Fitting a minibinder to a DUF4440 domain

How does a small protein hold on to a surface that is partly greasy, partly bare backbone and partly charged? That is the problem posed by this site on a bacterial DUF4440 domain-containing protein. Aromatic rings lie near a loop rich in glycine and proline, while glutamates and a run of arginines call for partners of opposite charge.

The target sequence is: MVLPPELARVLTDYEAYWKAGDAAALARLFTDDGFVLPPGQPLVRGRAAIQKLYTGPGSPLSLRAFAYAMHGKVGYIIGGFSPERGTPDEGKFTLTLRKDKHGRWLIVSDMDNFNRRRP

The starting binder is: SSYSEEDEEAYEKMRRLAYEELRENGVDVSYEEVEKNAGRWYKAYYSSSDDPDRYDGTFYVRLGDKLYRLDADAVYRDGEWRLSDPELRRLDQ

Predicted complex (target, then binder):
């Protein structure tokens, strides 16, 4: 249920930057050679390309974790997203993570998609 | 790709559609207020036996303490986004 602080920061920062529309800050959450795996689109690789992908207005976002693990400098988070804390998840994601030389956990890959909009 | 002129067209069409749906549902809002408070357009590819160029488009608009979600079918064809079948929901808090 509760993430270790160093992993929780990844989600907290992502939420904040997404809501602010801060594409540069979002891209810096990734490793230099990180990946975004968007639904129905080719993958996007590297901070410069990820920043371009994330350019746009801020939007509501709340992330919650279902599972995680860390082993050495590698980890993952599996979670859900919604526009507002306390509302049902509208999509889900998986992050693979790597700890850098400064002890910061960065996103290696981010894959997500919406749940069906109708039951 | 990144934010582009095609994406700007889709955003504008989603904002207009959200405005129309809000007004039709009795929400007293101006287009300017929708425009200022609309978020990112999420387009997703879902498999469809009928049309592989069809996407589900999702769009959030916050008006004060109320949060609305607009969903619509979105097709990009011949250089143009076409939106249809809008569905507006107010999200519970």
């Amino acid at each position: 249920m509760v993430l270790p602080p160093e992993l929780a920061r990844v989600l907290t920062d992502y939420e904040a930057y997404w809501k602010a529309g801060d594409a540069a800050a979002l891209a810096r959450l990734f490793t230099d050679d990180g990946f975004v795996l968007p639904p129905g689109q080719p993958l996007v690789r590297g901070r410069a390309a990820i920043q371009k992908l994330y350019t746009g207005p801020g939007s509501p976002l709340s992330l919650r974790a279902f599972a995680y693990a860390m082993h050495g400098k590698v980890g993952y988070i599996i979670g859900g997203f919604s526009p507002e804390r306390g509302t049902p998840d509208e999509g889900k994601f998986t992050l693979t993570l790597r700890k850098d030389k400064h002890g910061r956990w960065l996103i290696v890959s981010d894959m997500d998609n919406f749940n069906r909009r109708r039951p | 790709s990144s934010y582009s002129e095609e994406d700007e067209e889709a955003y504008e069409k989603m904002r207009r559609l959200a405005y129309e749906e809000l007004r039709e549902n009795g929400v007293d809002v101006s287009y300017e207020e929708v425009e200022k408070n609309a978020g990112r357009w999420y387009k997703a590819y879902y498999s469809s036996s009928d049309d592989p160029d069809r996407y589900d488009g999702t769009f959030y608009v916050r008006l004060g303490d109320k949060l609305y979600r607009l969903d619509a079918d979105a097709v990009y064809r011949d250089g143009e986004w076409r939106l249809s079948d809008p569905e507006l929901r107010r999200l519970d808090q």

Nothing here is measured: the structures are computed, and the effect of each change is inferred from how a model rates the interface. Every substitution is in the binder, and each trial is compared with the current lead, initially the starting design.

What follows from D71E and L91F in trial 1? Binder Asp71 rests against target Arg117, and binder Leu91 against target Pro83.

Prediction: affinity is essentially unchanged, and the starting design stays. Glu71 forms a salt bridge with target Arg116, and Phe91 spreads across target Pro83, Thr87 and Glu90. Binder Asp56 loses its salt bridge to target Arg117, however, so gains and losses may cancel.

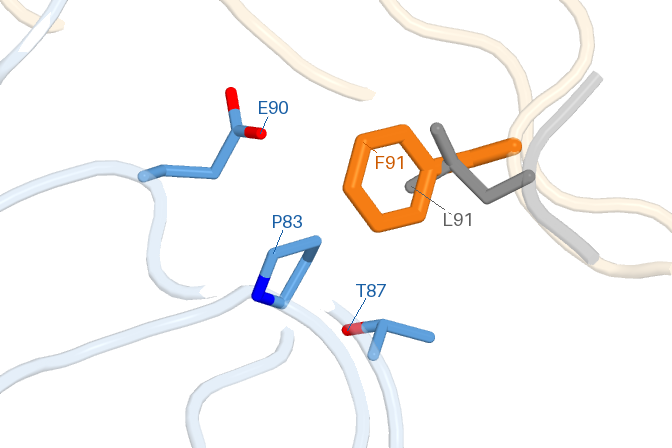
L91F beside target Pro83, Thr87 and Glu90, with the old side chain gray, the new one orange and target residues blue. Dashes in these pictures mark polar contacts in a single prediction; the text goes by what most predictions agree on, which may be fewer bonds.

Trial 2 combines S2A, Y42G and W81V: what would you expect? Binder Ser2 touches target Lys52, and binder Trp81 has no consistent partner. Binder Tyr42 lies against target Trp18 and Phe114 and hydrogen-bonds to Trp18 and Ser59.

Prediction: a large loss, with no reliable placement of the binder. Glycine supplies neither ring nor hydroxyl, making Y42G the natural suspect, though losing the tryptophan could also disturb the fold.

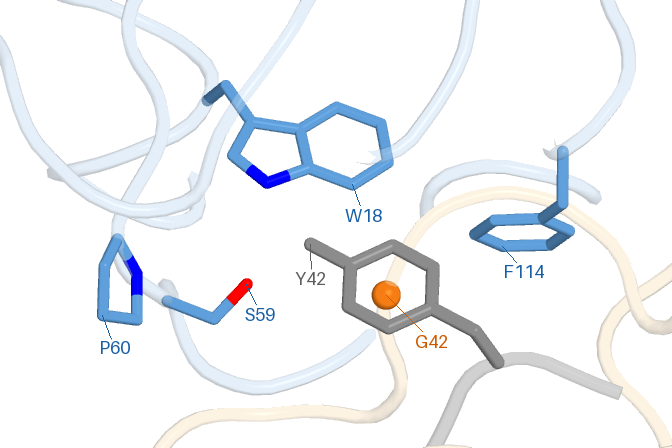
Y42G with target Trp18, Ser59, Pro60 and Phe114.

How do G39L, D92T and Q93Y fare in trial 3? In the binder's loops, Gly39 grazes target Pro57 through Ser59, Asp92 brushes target Thr87, and Gln93 makes no lasting contact.

Prediction: affinity falls steeply, and the pose becomes uncertain. Such faint contacts explain little. Leucine may crowd the target loop or resist a turn that glycine allows.

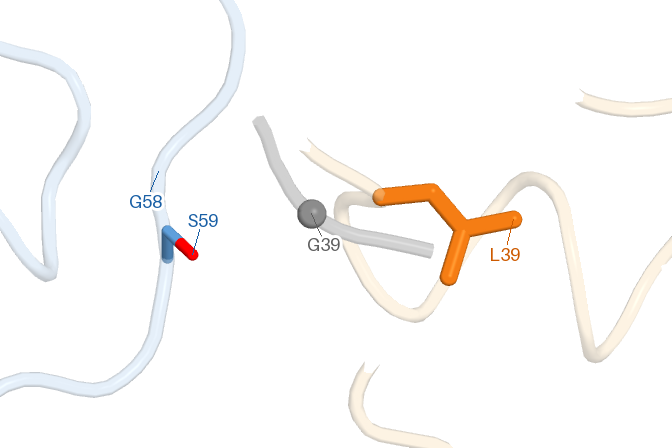
G39L overlaid on the earlier pose, near target Gly58 and Ser59.

What about Y3R, T58E and R62A in trial 4? Binder Tyr3 covers target Thr55 and Gly56, binder Thr58 meets target Phe114, and binder Arg62 pairs with target Glu84.

Prediction: the variant binds much worse, with no dependable pose. It gives up a ring and a salt bridge and probably puts a charge against a nonpolar surface. Any of these could be responsible.

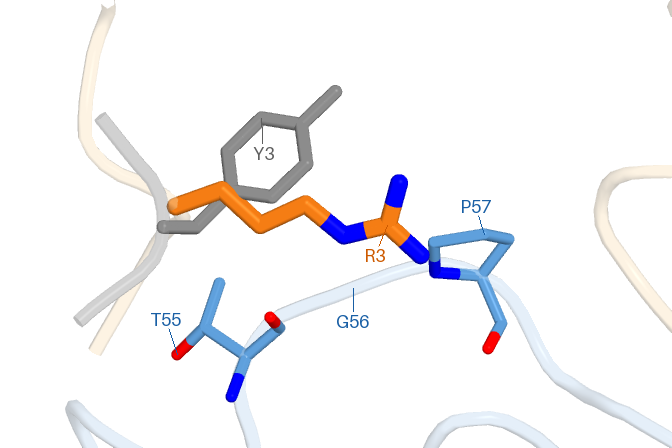
Y3R overlaid on the earlier pose, by target Thr55, Gly56 and Pro57.

In trial 5, what does D92N do alone? Binder Asp92 only skims target Thr87.

Prediction: affinity rises, and this becomes the current lead. Asn92 hydrogen-bonds to target Glu84, and binder Glu87 gains a salt bridge to target Arg118. The likely reason is that an amide can donate a hydrogen bond to a glutamate that aspartate would repel.

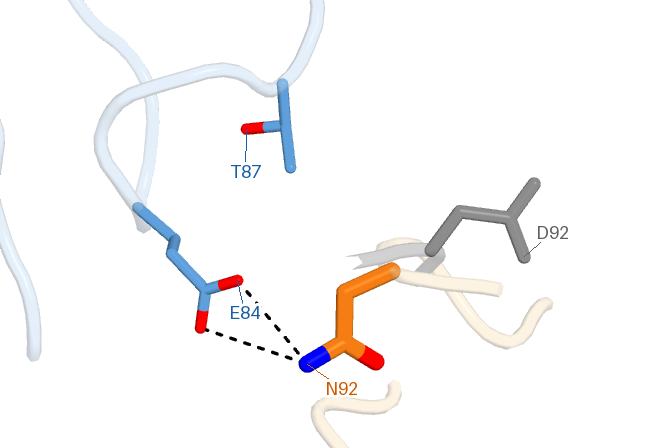
D92N with target Glu84 and Thr87.

Where do E8R and D56E take us in trial 6? Binder Glu8, in the helix, has no regular partner on the target, and binder Asp56 now just reaches target Arg117.

Prediction: a large loss, and the complex is no longer well defined. The contacts offer no explanation. Reversing a charge is the more drastic change, but the effects are not separated.

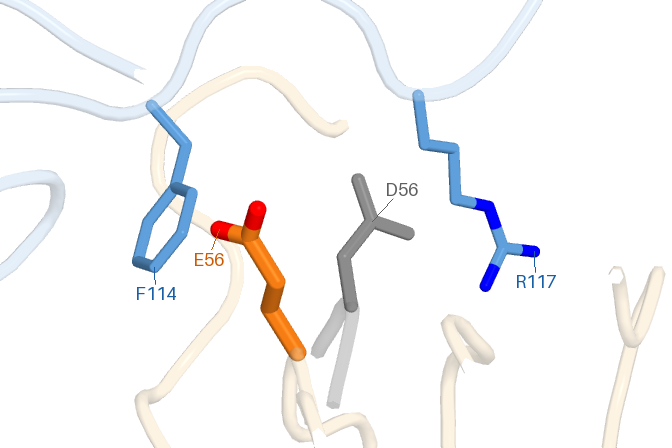
D56E overlaid on the earlier pose, near target Phe114 and Arg117.

How does trial 7, Y42A with R62I, compare? Binder Tyr42 engages target Trp18, Ser59 and Phe114, while binder Arg62 bridges to target Glu84.

Prediction: it binds far worse, without a credible pose. A methyl group probably cannot fill the tyrosine's space, and isoleucine cannot pair with glutamate.

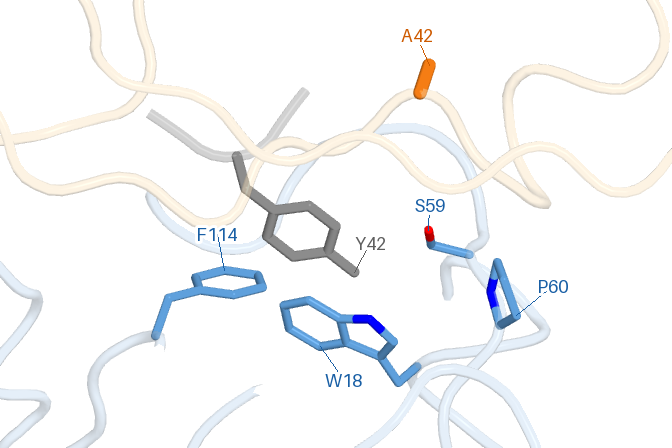
Y42A overlaid on the earlier pose, among target Trp18, Ser59, Pro60 and Phe114.

What happens with Y60F and R89F in trial 8? Binder Tyr60 sits against target Pro60, Pro83 and Glu90, hydrogen-bonding to that glutamate. Binder Arg89 forms a salt bridge with it too.

Prediction: affinity drops sharply, leaving the pose in doubt. Both substitutions remove a polar partner of target Glu90, which may leave its charge poorly satisfied among nonpolar rings.

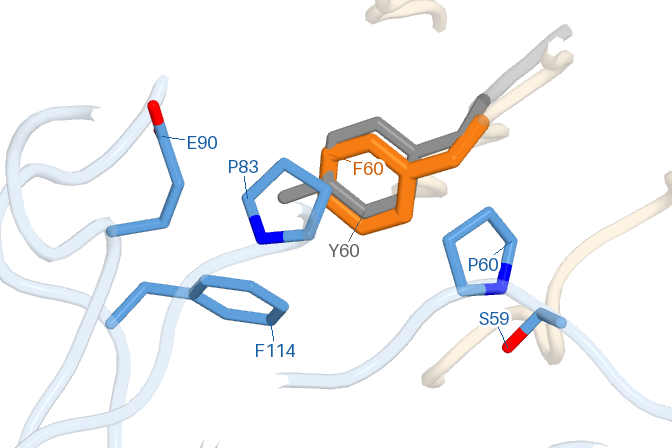
Y60F with target Ser59, Pro60, Pro83, Glu90 and Phe114.

Trial 9 brings A10F and Y45R: better, worse or neither? Binder Ala10 has no stable target contact, and binder Tyr45 leans on target Gly40.

Prediction: much worse, with no trustworthy arrangement. Arginine may be unwelcome near the target's own arginines, or phenylalanine may disrupt packing around the binder's helix.

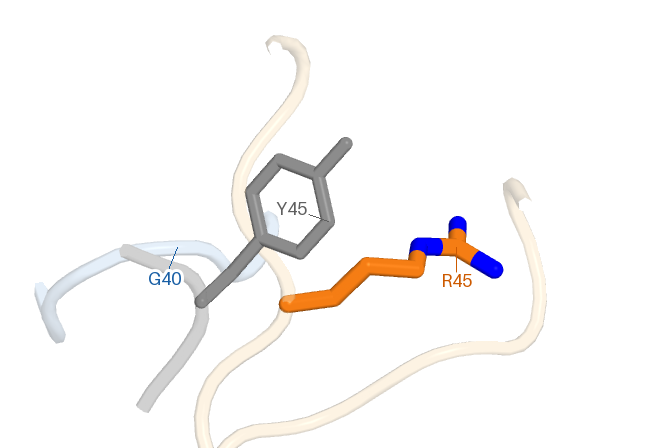
Y45R beside target Gly40.

What comes of R40F, Y60W and D71Y in trial 10? Binder Arg40 lies along target Trp18, Gly56, Pro57 and Ser59, hydrogen-bonding to the backbone of Tyr54 and Pro57. Binder Tyr60 holds target Glu90 and nearby prolines, and binder Asp71 touches target Arg117.

Prediction: a heavy loss, and no settled pose. Phenylalanine cannot reproduce arginine's hydrogen bonds, and the other rings may be too bulky, so the cause remains open.

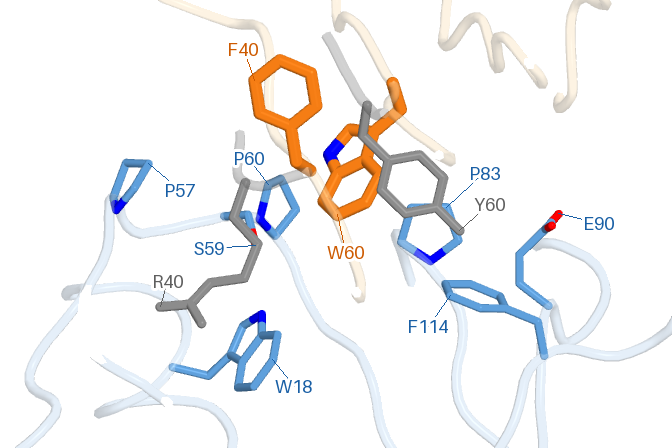
R40F and Y60W with target Trp18, Pro57, Ser59, Pro83, Glu90 and Phe114.

And Y42K by itself, in trial 11? Binder Tyr42 sets its ring against target Trp18 and Phe114, with hydrogen bonds to Trp18 and Ser59.

Prediction: affinity falls a long way, and the binder finds no convincing position. This time the effect belongs to one residue. Like glycine and alanine, lysine lacks the ring and hydroxyl, which suggests that this spot needs tyrosine's shape and polar tip.

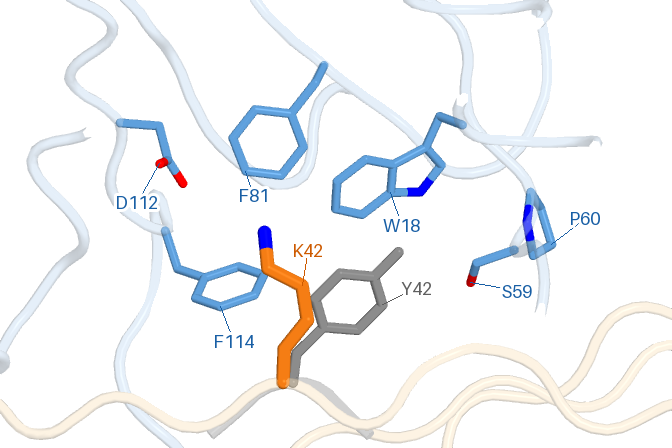
Y42K near target Trp18, Ser59, Phe81, Asp112 and Phe114.

What do A44T, D56E and D85N yield in trial 12? Binder Ala44 grazes target Pro39, binder Asp56 target Arg117, and binder Asp85 target Arg117 and Arg118.

Prediction: the design binds better and becomes the current lead. Thr44 has no steady partner here, while Glu56 and Asn85 only brush target Arg117, so the contacts do not account for the gain. Since D56E is tolerated here, E8R looks the likelier cause in trial 6.

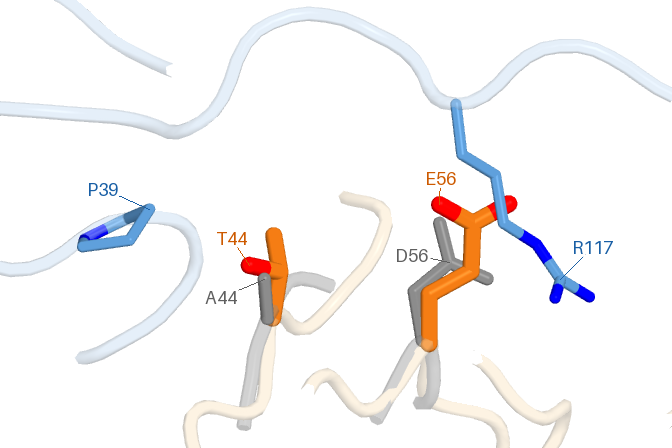
D56E and A44T with target Pro39 and Arg117.

What should we expect of D53E and R89A in trial 13? Binder Asp53 has no persistent target contact, whereas binder Arg89 pairs with target Glu90.

Prediction: a gain, and both substitutions are carried forward. Neither new residue keeps contact with the target, but binder Glu56 now meets target Arg118 and binder Arg69 reaches target Arg116, despite their like charges. Arg69 still pairs with target Glu90, perhaps making Arg89 redundant. That shifts suspicion in trial 8 toward the lost hydroxyl or the bulk of Phe89.

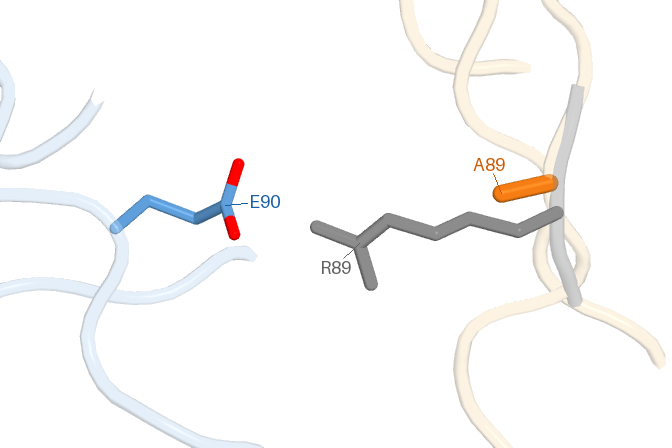
R89A beside target Glu90.

How do R40E and E56S play out in trial 14? Binder Arg40 contacts target Trp18 and bonds to the backbone of Tyr54 and Pro57. Binder Glu56 rests on target Arg118 and bonds to its backbone.

Prediction: affinity falls greatly, with no clear pose. Glutamate cannot donate hydrogen bonds to backbone carbonyls, and serine may be too short to replace Glu56.

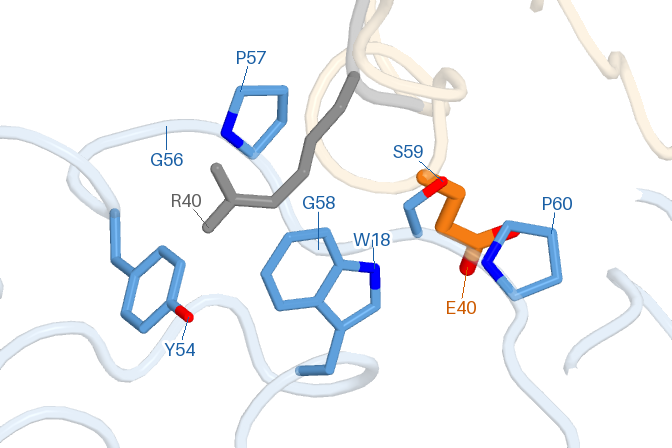
R40E overlaid on the earlier pose, near target Trp18, Tyr54, Pro57 and Ser59.

What is the effect of A38S, G57T and R62K in trial 15? Binder Ala38 skims target Pro57 and Gly58, binder Gly57 has no regular partner, and binder Arg62 bridges to target Glu84.

Prediction: affinity rises, giving a new current lead. Lys62 keeps the salt bridge, Ser38 grazes target Gly58, and binder Tyr45 gains a hydrogen bond to target Arg117. Thr57 has no steady target contact but may stabilize its strand better than glycine. No single substitution can claim the credit.

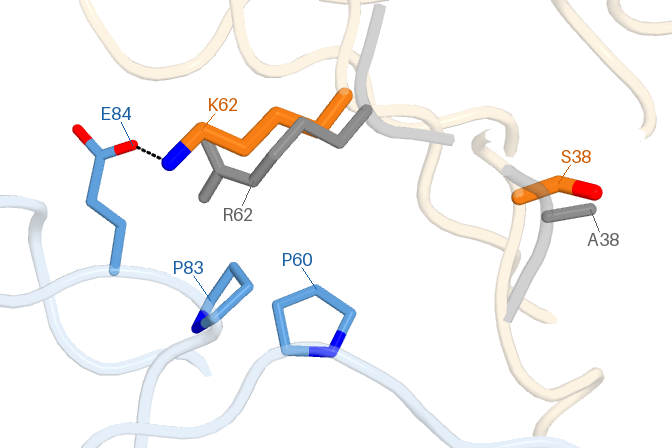
R62K and A38S with target Pro60, Pro83 and Glu84.

Trial 16 pairs R40Q with R69Q: which way does it go? Binder Arg40 bonds to the backbone of target Tyr54 and Pro57. Binder Arg69 pairs with target Glu90 while lying close to the positive Arg116.

Prediction: a large loss, and the pose is unreliable. Glutamine can donate hydrogen bonds but is shorter and uncharged. Any relief from repulsion appears outweighed by the lost reach, the lost salt bridge or both.

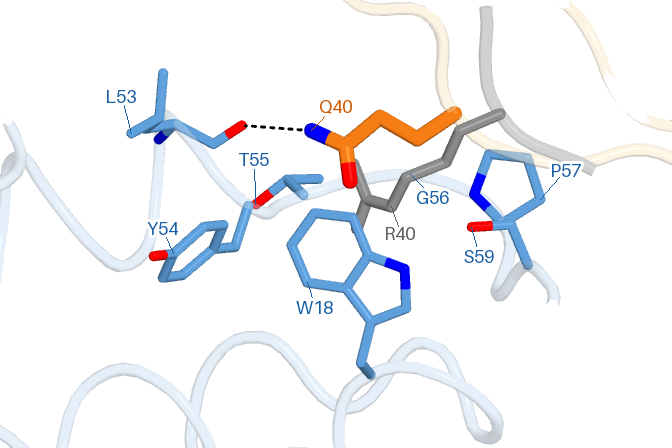
R40Q with target Trp18, Tyr54, Gly56, Pro57 and Ser59.

What does S38Q do in trial 17? Binder Ser38 makes only glancing contact with target Gly58.

Prediction: no appreciable change, so the current lead stands. Gln38 merely brushes target Pro57 and Gly58, suggesting an edge position with room to spare.

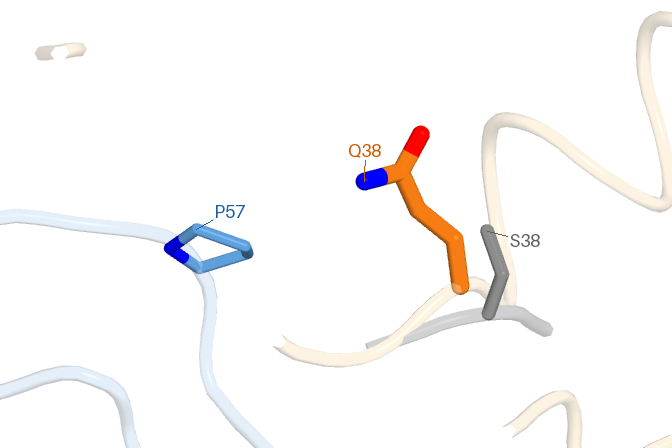
S38Q near target Pro57.

What about exchanging acids, E56D and D71E, in trial 18? Binder Glu56 pairs with target Arg117 and bonds to the backbone of Arg118, while binder Asp71 pairs with target Arg116.

Prediction: the variant binds about equally well and is not adopted. Both salt bridges and the backbone bond survive. The flexible arginines can probably accommodate either length.

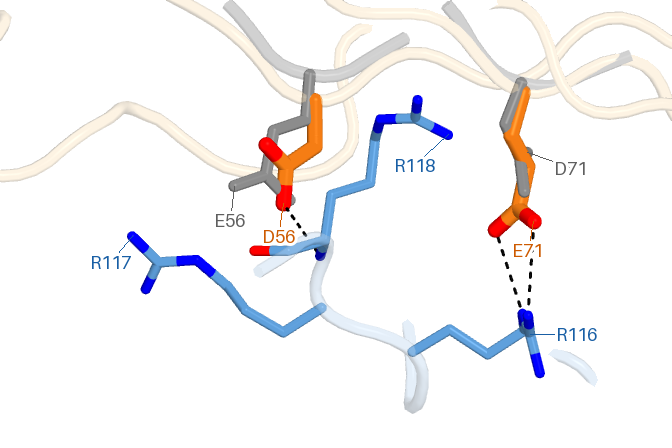
E56D and D71E with target Arg116, Arg117 and Arg118.

How does L91Y fare in trial 19? Binder Leu91 lies against target Pro83.

Prediction: affinity falls sharply, and the current lead stays. Tyr91 touches target Pro83, Thr87 and Glu90 and hydrogen-bonds to Glu90, but binder Tyr60 loses its packing there, and binder Tyr45 and Arg69 lose contacts with the target's arginines. Phenylalanine was tolerated in trial 1, albeit in another background, so the hydroxyl may be unsettling the arrangement around target Glu90.

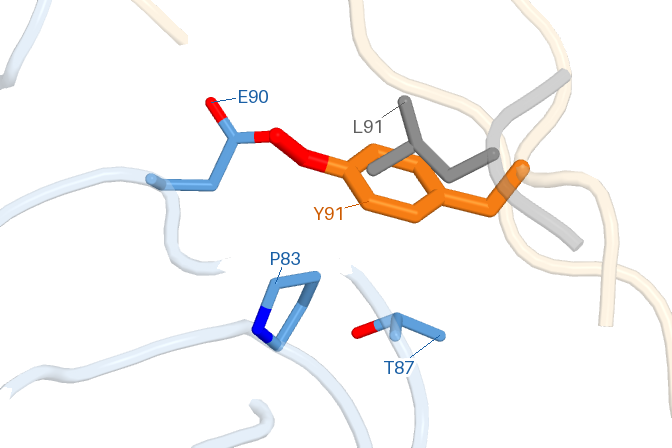
L91Y with target Pro83, Thr87 and Glu90.

The best design is therefore the lead from trial 15, carrying A38S, A44T, D53E, D56E, G57T, R62K, D85N, R89A and D92N. It is predicted to bind far better than the start, with a confidently modelled interface.

Its sequence is: SSYSEEDEEAYEKMRRLAYEELRENGVDVSYEEVEKNSGRWYKTYYSSSDDPERYETTFYVKLGDKLYRLDADAVYRDGEWRLSNPELARLNQ

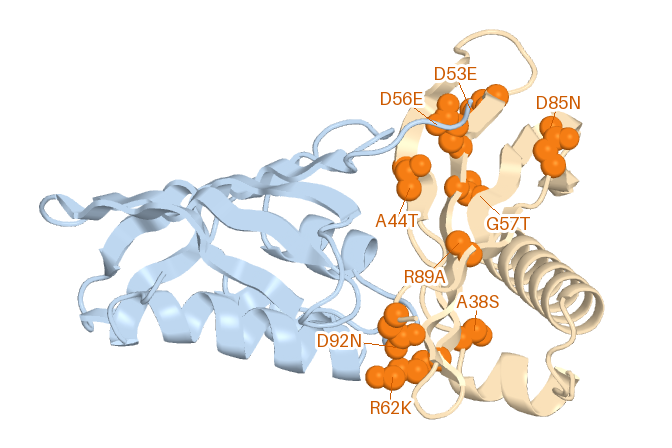
The final complex, with the target pale blue, the binder pale orange and side chains that differ from the start as orange spheres.

So what does this target want from a binder? The predictions favor tyrosine at binder position 42, against target Trp18, Ser59 and Phe114, and arginine at 40, reaching the backbone of target Tyr54 and Pro57. The tyrosine's importance is shown in isolation, whereas the arginine was only replaced alongside other changes.

With similar caution, they favor binder Tyr60 and Arg69 facing target Glu90, and a positive residue at 62 facing target Glu84. That glutamate also prefers asparagine to aspartate at binder position 92. Target Arg116 through Arg118 are met by binder acids at 56, 71, 73 and 87, with either length apparently acceptable at 56 and 71, and by binder Tyr45. Leucine at 91 suits target Pro83.

The predictions argue against removing the tyrosine at 42, placing one at 91, or stripping target Glu90 of its closest polar partners. They favor modest changes around a preserved core, since an added contact can cost others nearby.